# Designing a nanobody against ribosomal protein uS8

The target is small ribosomal subunit protein uS8, from bacteria of the candidate phyla.

Target sequence: MMTNDIIGDMIARIRNSLRREVFYLELPSSNILEDIASILLKEGYLEKFETKGKHPKKILALHLKKDAIKGLERISKPSRRIYANLKNMPRVREGLGTAILSTSKGVLSDRMAKKEGVGGEVLFYLW

Starting nanobody, numbered sequentially along the chain: QVQLQESGGGLVQAGGSLRLSCAASGRTFSIPVMGWFRQAPGKEREFVAAIYGELGFLNYADSVKGRFTISRDNAKNTVYLQMNSLKPEDTAVYYCAALVLNGDEGFYLYWGQGTQVTVSS

This is the structural model for those sequences.
């Protein structure tokens, strides 16, 4: 399924899977979604992820970790982009969740972006 | 731009109750998360409770589950922490925190100045 907001679509599908207590989903793959999956895995939100097939029908499979993600919220939308820079980068990991950013150094969590010394577009927030 | 003001702290006997309030003032687009942290003397600040999103998902530290209840009045941009069955180990300065979406300026974490809670045995 093609959409104008593939990140928003992924978030909606994850929400739906969690609500139904189904911890597996597939969606069309893209570089940005694979990068997001990698960060979610590193931050402990996924059991694993894998890709199936080849372009243009490449599939991204996400194995969600039970009870790891409680909720997700799209922050930056196509109609309104929201940014964070080093000066105002939130330190949110300490019980408030994790922000996922698109930066000049790739897709990073708020923790990794702070460590790398970069700001970027805040894609979404999860907890 | 956003200021957080805590109130409701004080001295209470063990087993007693207190209700903390935190009002957010200033211009905001939205406040997706509000929550409470606490810091006892000589210890690091620790998470207590938070309320997330428009649907009000709740998260509590294990040490307060079943005793504390977080709630939110979106019309007043105010978060509350009802603290029941208080124990001496709940003694701390309690801080309100908010994650604020501010369109032109981005995504910010704000802190209040804190309110003291003292629980005597």
């Amino acid at each position: 399924m093609m959409t104008n907001d593939i990140i928003g679509d992924m978030i909606a599908r994850i929400r739906n899977s969690l609500r139904r207590e189904v911890f597996y989903l597939e969606l069309p793959s893209s570089n940005i979604l694979e990068d997001i999956a990698s960060i979610l895995l590193k931050e402990g939100y996924l059991e694993k992820f894998e890709t199936k097939g080849k372009h243009p029908k490449k599939i991204l499979a996400l194995h969600l970790k039970k009870d790891a993600i409680k909720g997700l919220e799209r922050i930056s939308k196509p109609s309104r982009r929201i940014y964070a820079n080093l000066k105002n980068m939130p330190r949110v990991r300490e019980g408030l969740g994790t922000a996922i950013l698109s930066t000049s150094k790739g897709v990073l969590s708020d923790r990794m972006a702070k460590k790398e010394g970069v700001g970027g577009e805040v894609l979404f927030y999860l907890w | 731009q956003v200021q957080l003001q805590e109130s409701g702290g004080g001295l209470v006997q063990a087993g007693g109750s207190l209700r903390l309030s935190c009002a957010a003032s200033g211009r905001t687009f939205s406040i997706p998360v509000m929550g409470w942290f606490r810091q006892a003397p000589g210890k690091e600040r620790e998470f207590v409770a938070a309320i997330y999103g428009e649907l009000g998902f709740l998260n509590y530290a294990d040490s307060v589950k079943g005793r504390f209840t977080i709630s939110r009045d979106n019309a007043k941009n105010t978060v509350y922490l009802q603290m029941n069955s208080l124990k001496p180990e709940d003694t701390a300065v309690y801080y309100c925190a908010a994650l604020v979406l501010n369109g032109d300026e981005g995504f910010y974490l704000y802190w209040g100045q804190g309110t003291q809670v003292t629980v005597s045995s």

All structures and outcomes here come from a structure prediction model, so real binding may differ.

## Round 1: Tyr52Thr

Does Tyr52Thr, in the nanobody's CDR2, enhance binding to the target?

Prediction: No, it reduces binding. Tyr52 hydrogen-bonds to the backbone of target Gly95 and rests against target Leu96 and Trp127. With threonine, the model cannot place the nanobody confidently. The short side chain probably lacks the reach for these contacts, even though it keeps a hydroxyl. Tyr52 stays.

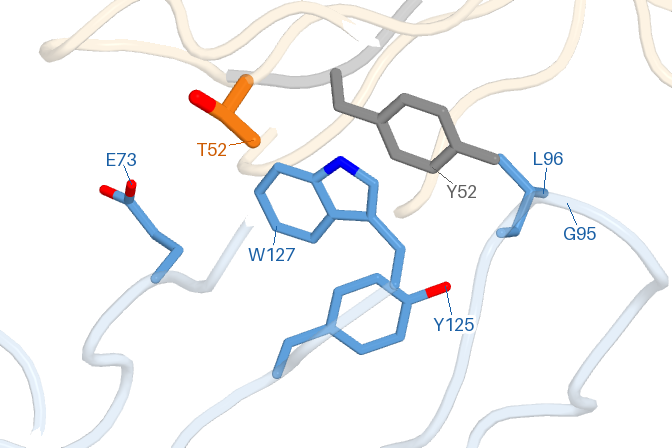
Tyr52Thr near target Gly95, Leu96 and Trp127, with the old side chain gray, the new one orange and target residues blue. The close-ups each come from a single predicted structure, whose polar contacts are dashed; the text follows the consensus of the predictions, so the two can differ.

## Round 2: Val33Trp

With Val33Trp in CDR1, does binding drop?

Prediction: Yes, it drops sharply. Val33 sits against target Tyr125, and the variant has no reliable binding pose. Tryptophan's double ring is likely too bulky for the space, so the starting design remains the running best.

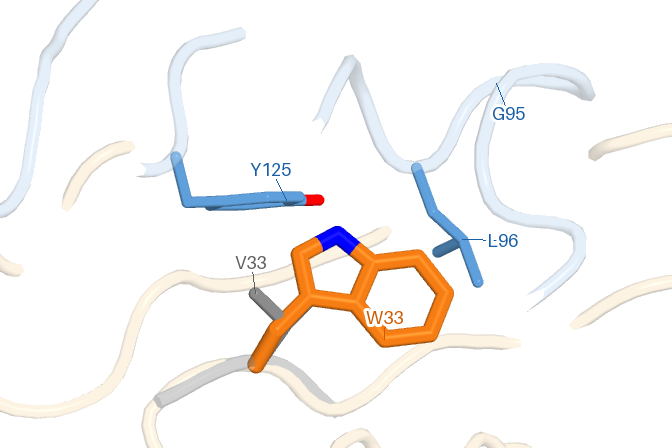
Val33Trp overlaid on the earlier pose, with target Gly95, Leu96 and Tyr125.

## Round 3: Leu99Gln

Does the CDR3 variant Leu99Gln gain or lose affinity?

Prediction: It loses a great deal of affinity. Leu99 makes hydrophobic contact with target Leu96 and Tyr125, while glutamine leaves the placement uncertain. Its amide needs hydrogen-bond partners, which this greasy patch may not supply. Leucine is kept.

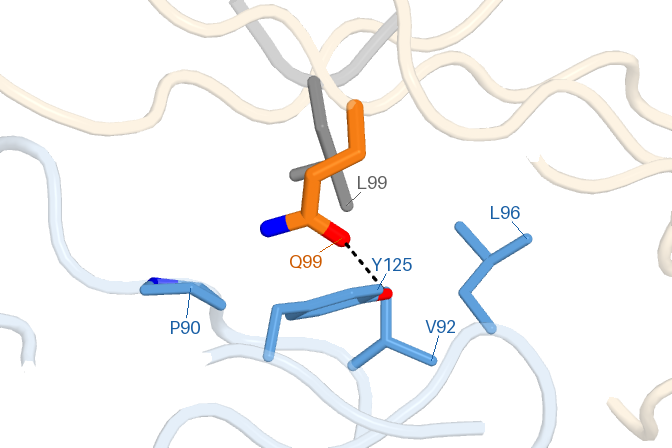
Leu99Gln beside target Pro90, Leu96 and Tyr125.

## Round 4: Leu99Glu

Should we expect Leu99Glu, at the same position, to boost binding?

Prediction: No, expect a steep decline. Again no dependable pose emerges. Burying a carboxylate against target Leu96 and Tyr125 would mean stripping away its water at considerable cost. Together, the two substitutions suggest that this position needs a nonpolar side chain, and Leu99 stays.

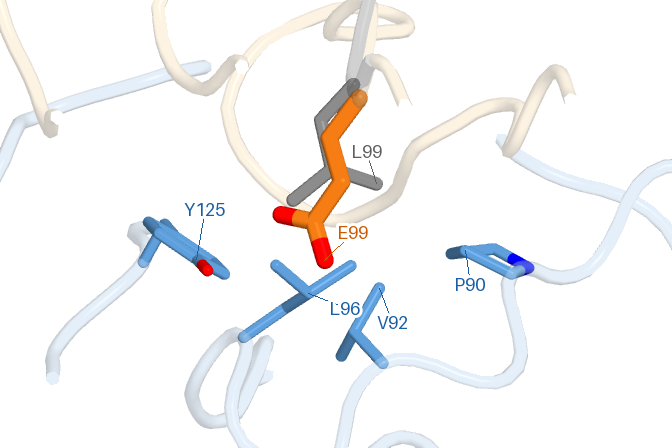
Leu99Glu overlaid on the earlier pose, with target Pro90, Leu96 and Tyr125.

## Round 5: Tyr108Lys

Does Tyr108Lys, in CDR3, strengthen binding?

Prediction: Yes, it enhances binding. Tyrosine and lysine both lie against target Asn88, so the contacts do not explain the gain. A flexible, charged side chain may simply suit this polar neighbor. The variant becomes the running best.

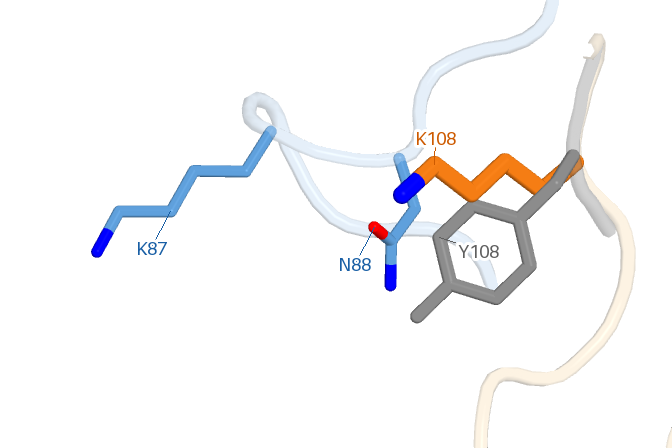
Tyr108Lys next to target Lys87 and Asn88.

## Round 6: Pro32Leu+Val33Ala

Does binding fall when CDR1 carries Pro32Leu+Val33Ala?

Prediction: No, it climbs. Pro32 only grazes target Glu73 and Ile75, whereas Leu32 settles against target Tyr125. Next door, Ala33 gives up most of valine's contact with that same tyrosine. The nanobody's Phe107 also picks up a contact with target Ala99.

The job of covering the tyrosine ring seems to pass from position 33 to position 32, but neither mutation is tested alone, so neither can claim the credit. Both join the running best.

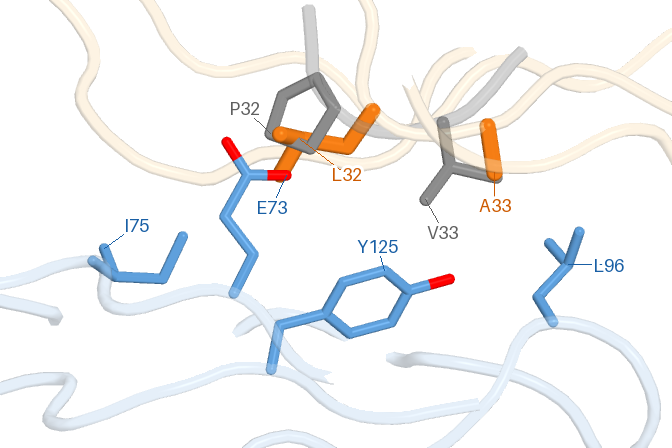
Pro32Leu+Val33Ala with target Glu73, Ile75 and Tyr125.

## Round 7: Ala50His+Asn59His

Is affinity gained or lost with Ala50His+Asn59His in CDR2?

Prediction: Much affinity is lost. Ala50 lightly brushes target Gly95 and Leu96, and Asn59 brushes the same glycine. With two histidines, the model finds no convincing arrangement. The rings may crowd this target loop, though either one could be responsible. Neither is carried forward.

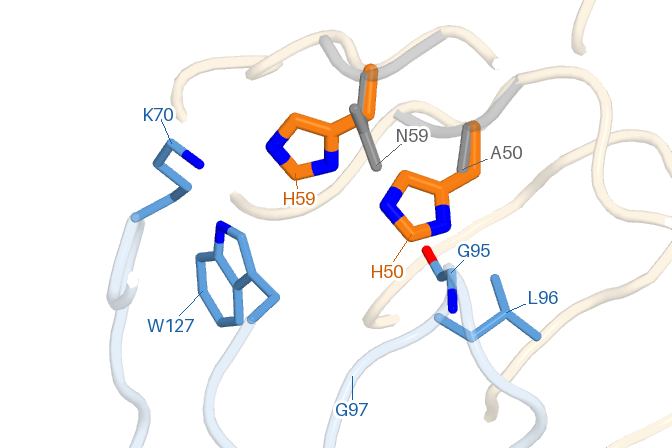
Ala50His+Asn59His overlaid on the earlier pose, with target Gly95, Leu96 and Gly97.

## Round 8: Asn59Phe

Is Asn59Phe on its own likely to boost binding?

Prediction: No, expect a large decline. Asparagine's faint contact with target Gly95 gives way to an uncertain pose. Both variants with a ring at position 59 fare badly, which suggests that a light contact need not mean there is room to fill. Asn59 stays.

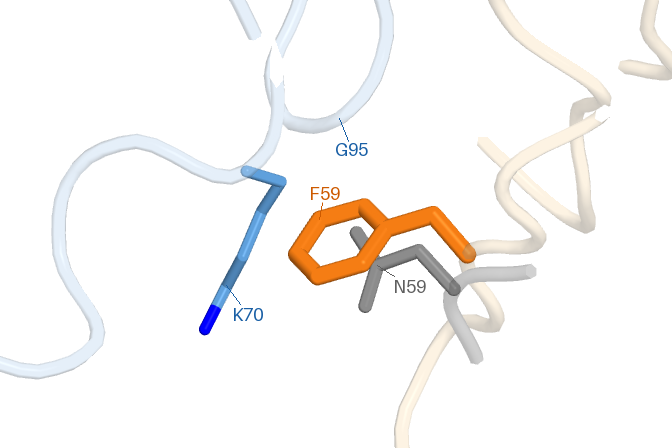
Asn59Phe near target Lys70 and Gly95.

## Round 9: Leu101Asp

Does Leu101Asp, in CDR3, enhance binding?

Prediction: No, it greatly reduces binding. Leu101 nestles against target Ile75 and Ile82, and the aspartate variant cannot be docked with confidence. A short, charged side chain is probably a poor partner for two isoleucines, even with target Arg80 nearby. The running best is unchanged.

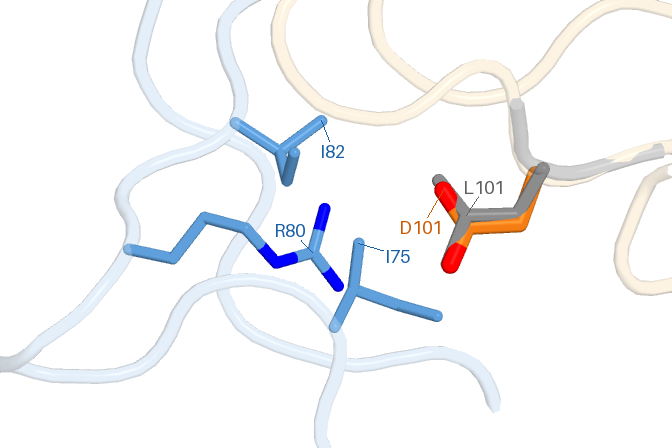
Leu101Asp overlaid on the earlier pose, with target Ile75, Arg80 and Ile82.

## Round 10: Leu101Ile

With Leu101Ile instead, does binding drop?

Prediction: No, it rises. Ile101 keeps the contacts with target Ile75 and Ile82, and the differences appear elsewhere. The nanobody's Phe107 gains a backbone-to-backbone hydrogen bond with target Tyr83 and a contact with target Ala84. Framework residue Phe37 also meets target Glu94, as it did in the starting design.

Isoleucine is hydrophobic like leucine but branches closer to the backbone, which may help CDR3 seat more snugly. This variant becomes the running best.

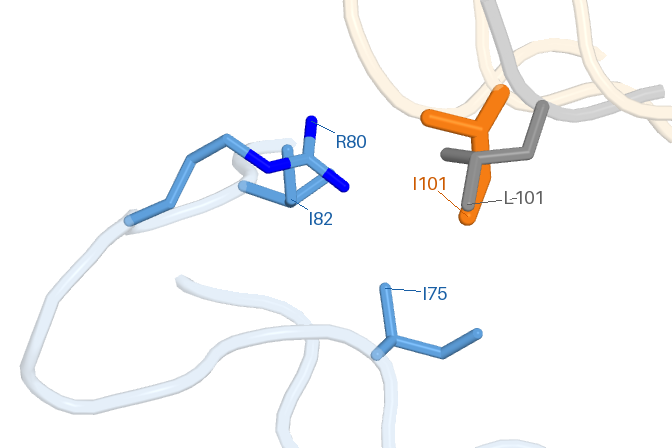
Leu101Ile with target Ile75, Arg80 and Ile82.

## Round 11: Phe57Ala

Does the CDR2 variant Phe57Ala gain or lose affinity?

Prediction: It loses affinity. Phe57 leans on target Trp127, which alanine hardly reaches. The nanobody still finds a pose, so the aromatic contact appears helpful without being essential to placement. Phe57 is retained.

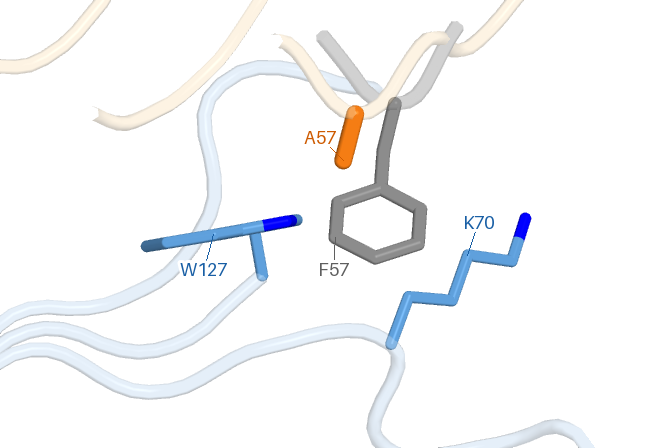
Phe57Ala beside target Lys70 and Trp127.

## Round 12: Phe107Tyr

Should we expect a boost in binding from Phe107Tyr in CDR3?

Prediction: No, expect a severe decline. Besides its backbone bond to target Tyr83, Phe107 is surrounded by target Ala84, Pro90, Ala99, Val122 and Tyr125. Tyrosine adds only a hydroxyl, yet no trustworthy pose remains. This largely hydrophobic pocket may offer neither space nor a partner for that group. Phe107 stays.

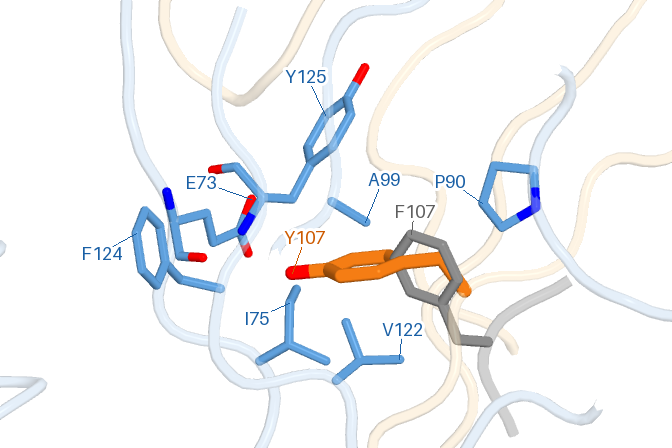
Phe107Tyr overlaid on the earlier pose, with target Pro90, Ala99, Val122 and Tyr125.

## Round 13: Phe107Lys

Does Phe107Lys improve binding?

Prediction: No, it weakens binding greatly, and the pose is again uncertain. Lysine could in principle keep the backbone bond to target Tyr83, but it would replace a flat ring with a flexible chain and bring charge into the pocket. Both substitutions point to a need for a fully nonpolar side chain, and phenylalanine is kept.

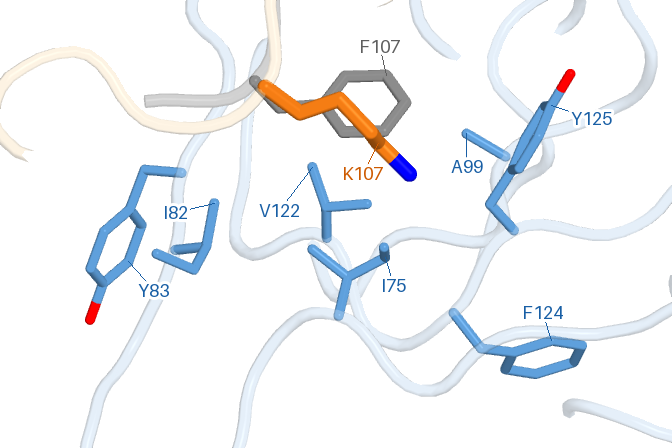
Phe107Lys overlaid on the earlier pose, with target Tyr83, Ala99, Val122 and Tyr125.

## Round 14: Leu32Arg

Does binding drop with Leu32Arg in CDR1?

Prediction: Yes, it drops steeply. In the running best, Leu32 touches both Ile75 and Tyr125 of the target. With arginine, the model settles on no clear pose. Target Glu73 is close, but any attraction to it apparently cannot make up for putting a long, charged group on a hydrophobic surface. Leu32 stays.

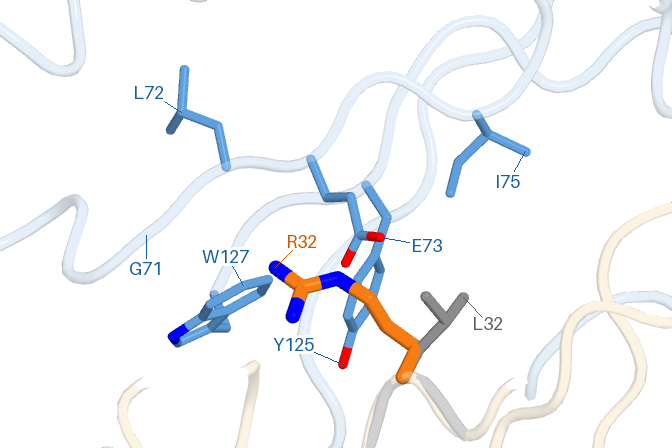
Leu32Arg overlaid on the earlier pose, with target Glu73, Ile75 and Tyr125.

## Round 15: Tyr52Asn

Does Tyr52Asn, in CDR2, gain or lose affinity?

Prediction: It loses affinity by a wide margin, and the nanobody's placement becomes unreliable. Like threonine earlier, asparagine can form hydrogen bonds but is short and has no ring. Tyrosine, which is kept, probably works because it covers target Leu96 and Trp127 while also reaching the backbone of target Gly95.

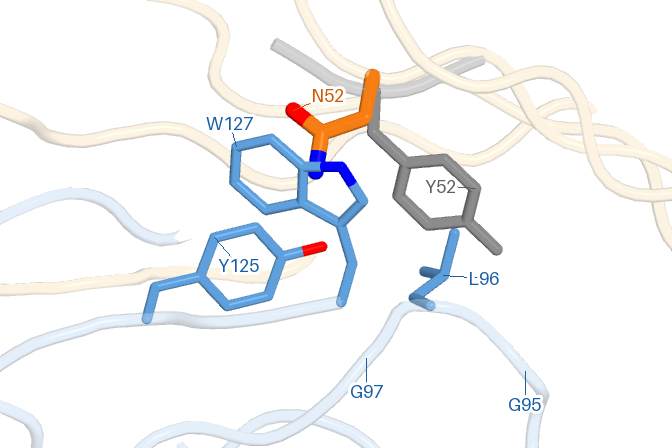
Tyr52Asn overlaid on the earlier pose, with target Gly95, Leu96 and Trp127.

## Round 16: Leu109Thr

Should we expect Leu109Thr, in CDR3, to boost binding?

Prediction: No, expect a decline. Leu109 presses against target Pro90 and Leu96, whereas threonine only skims those two and target Arg91. The nanobody's Phe107 also loses its contact with target Ala84, suggesting that the larger leucine helps hold the loop in place. Leu109 is retained.

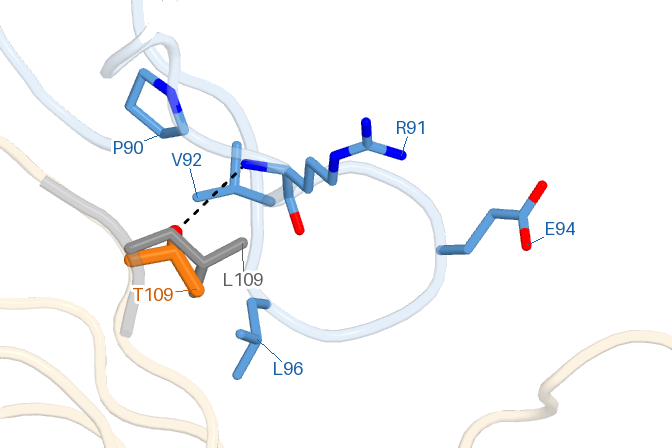
Leu109Thr with target Pro90, Arg91 and Leu96.

## The overall best design

The best design comes from round 10 and carries Pro32Leu+Val33Ala+Leu101Ile+Tyr108Lys. It is predicted to bind far better than the starting nanobody, although the modelled interface is only moderately confident.

Final sequence: QVQLQESGGGLVQAGGSLRLSCAASGRTFSILAMGWFRQAPGKEREFVAAIYGELGFLNYADSVKGRFTISRDNAKNTVYLQMNSLKPEDTAVYYCAALVINGDEGFKLYWGQGTQVTVSS

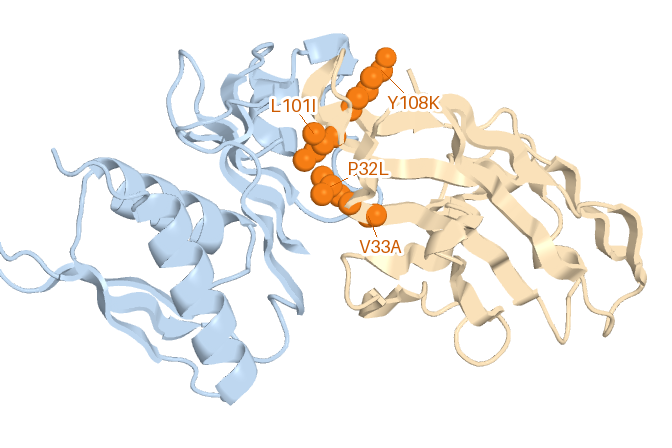
The whole final complex, with the target pale blue, the nanobody pale orange and side chains that differ from the start as orange spheres.

## What this target wants from a binder

The predictions favor a closely fitted, mostly hydrophobic interface. In the nanobody's CDR3, that means phenylalanine at 107 in the pocket around target Ala99 and Val122, leucine at 99 against target Tyr125, isoleucine at 101 against target Ile75 and Ile82, and leucine at 109 against target Pro90 and Leu96. At 108, beside target Asn88, lysine is preferred to tyrosine.

In CDR1, the predictions favor Leu32 paired with a small Ala33. In CDR2, they favor aromatic rings at 52 and 57 against target Trp127, with Tyr52 also bonding to the target backbone. Framework residues Phe37 and Phe47 contact the target loop from Glu94 to Leu96, though neither is varied here.

On the nanobody, the predictions argue against charge at 32, 99, 101 and 107, and even against a neutral polar group at 99 or 107. They also disfavor bulky rings at 33 and 59, and shorter side chains at 52, 57 and 109.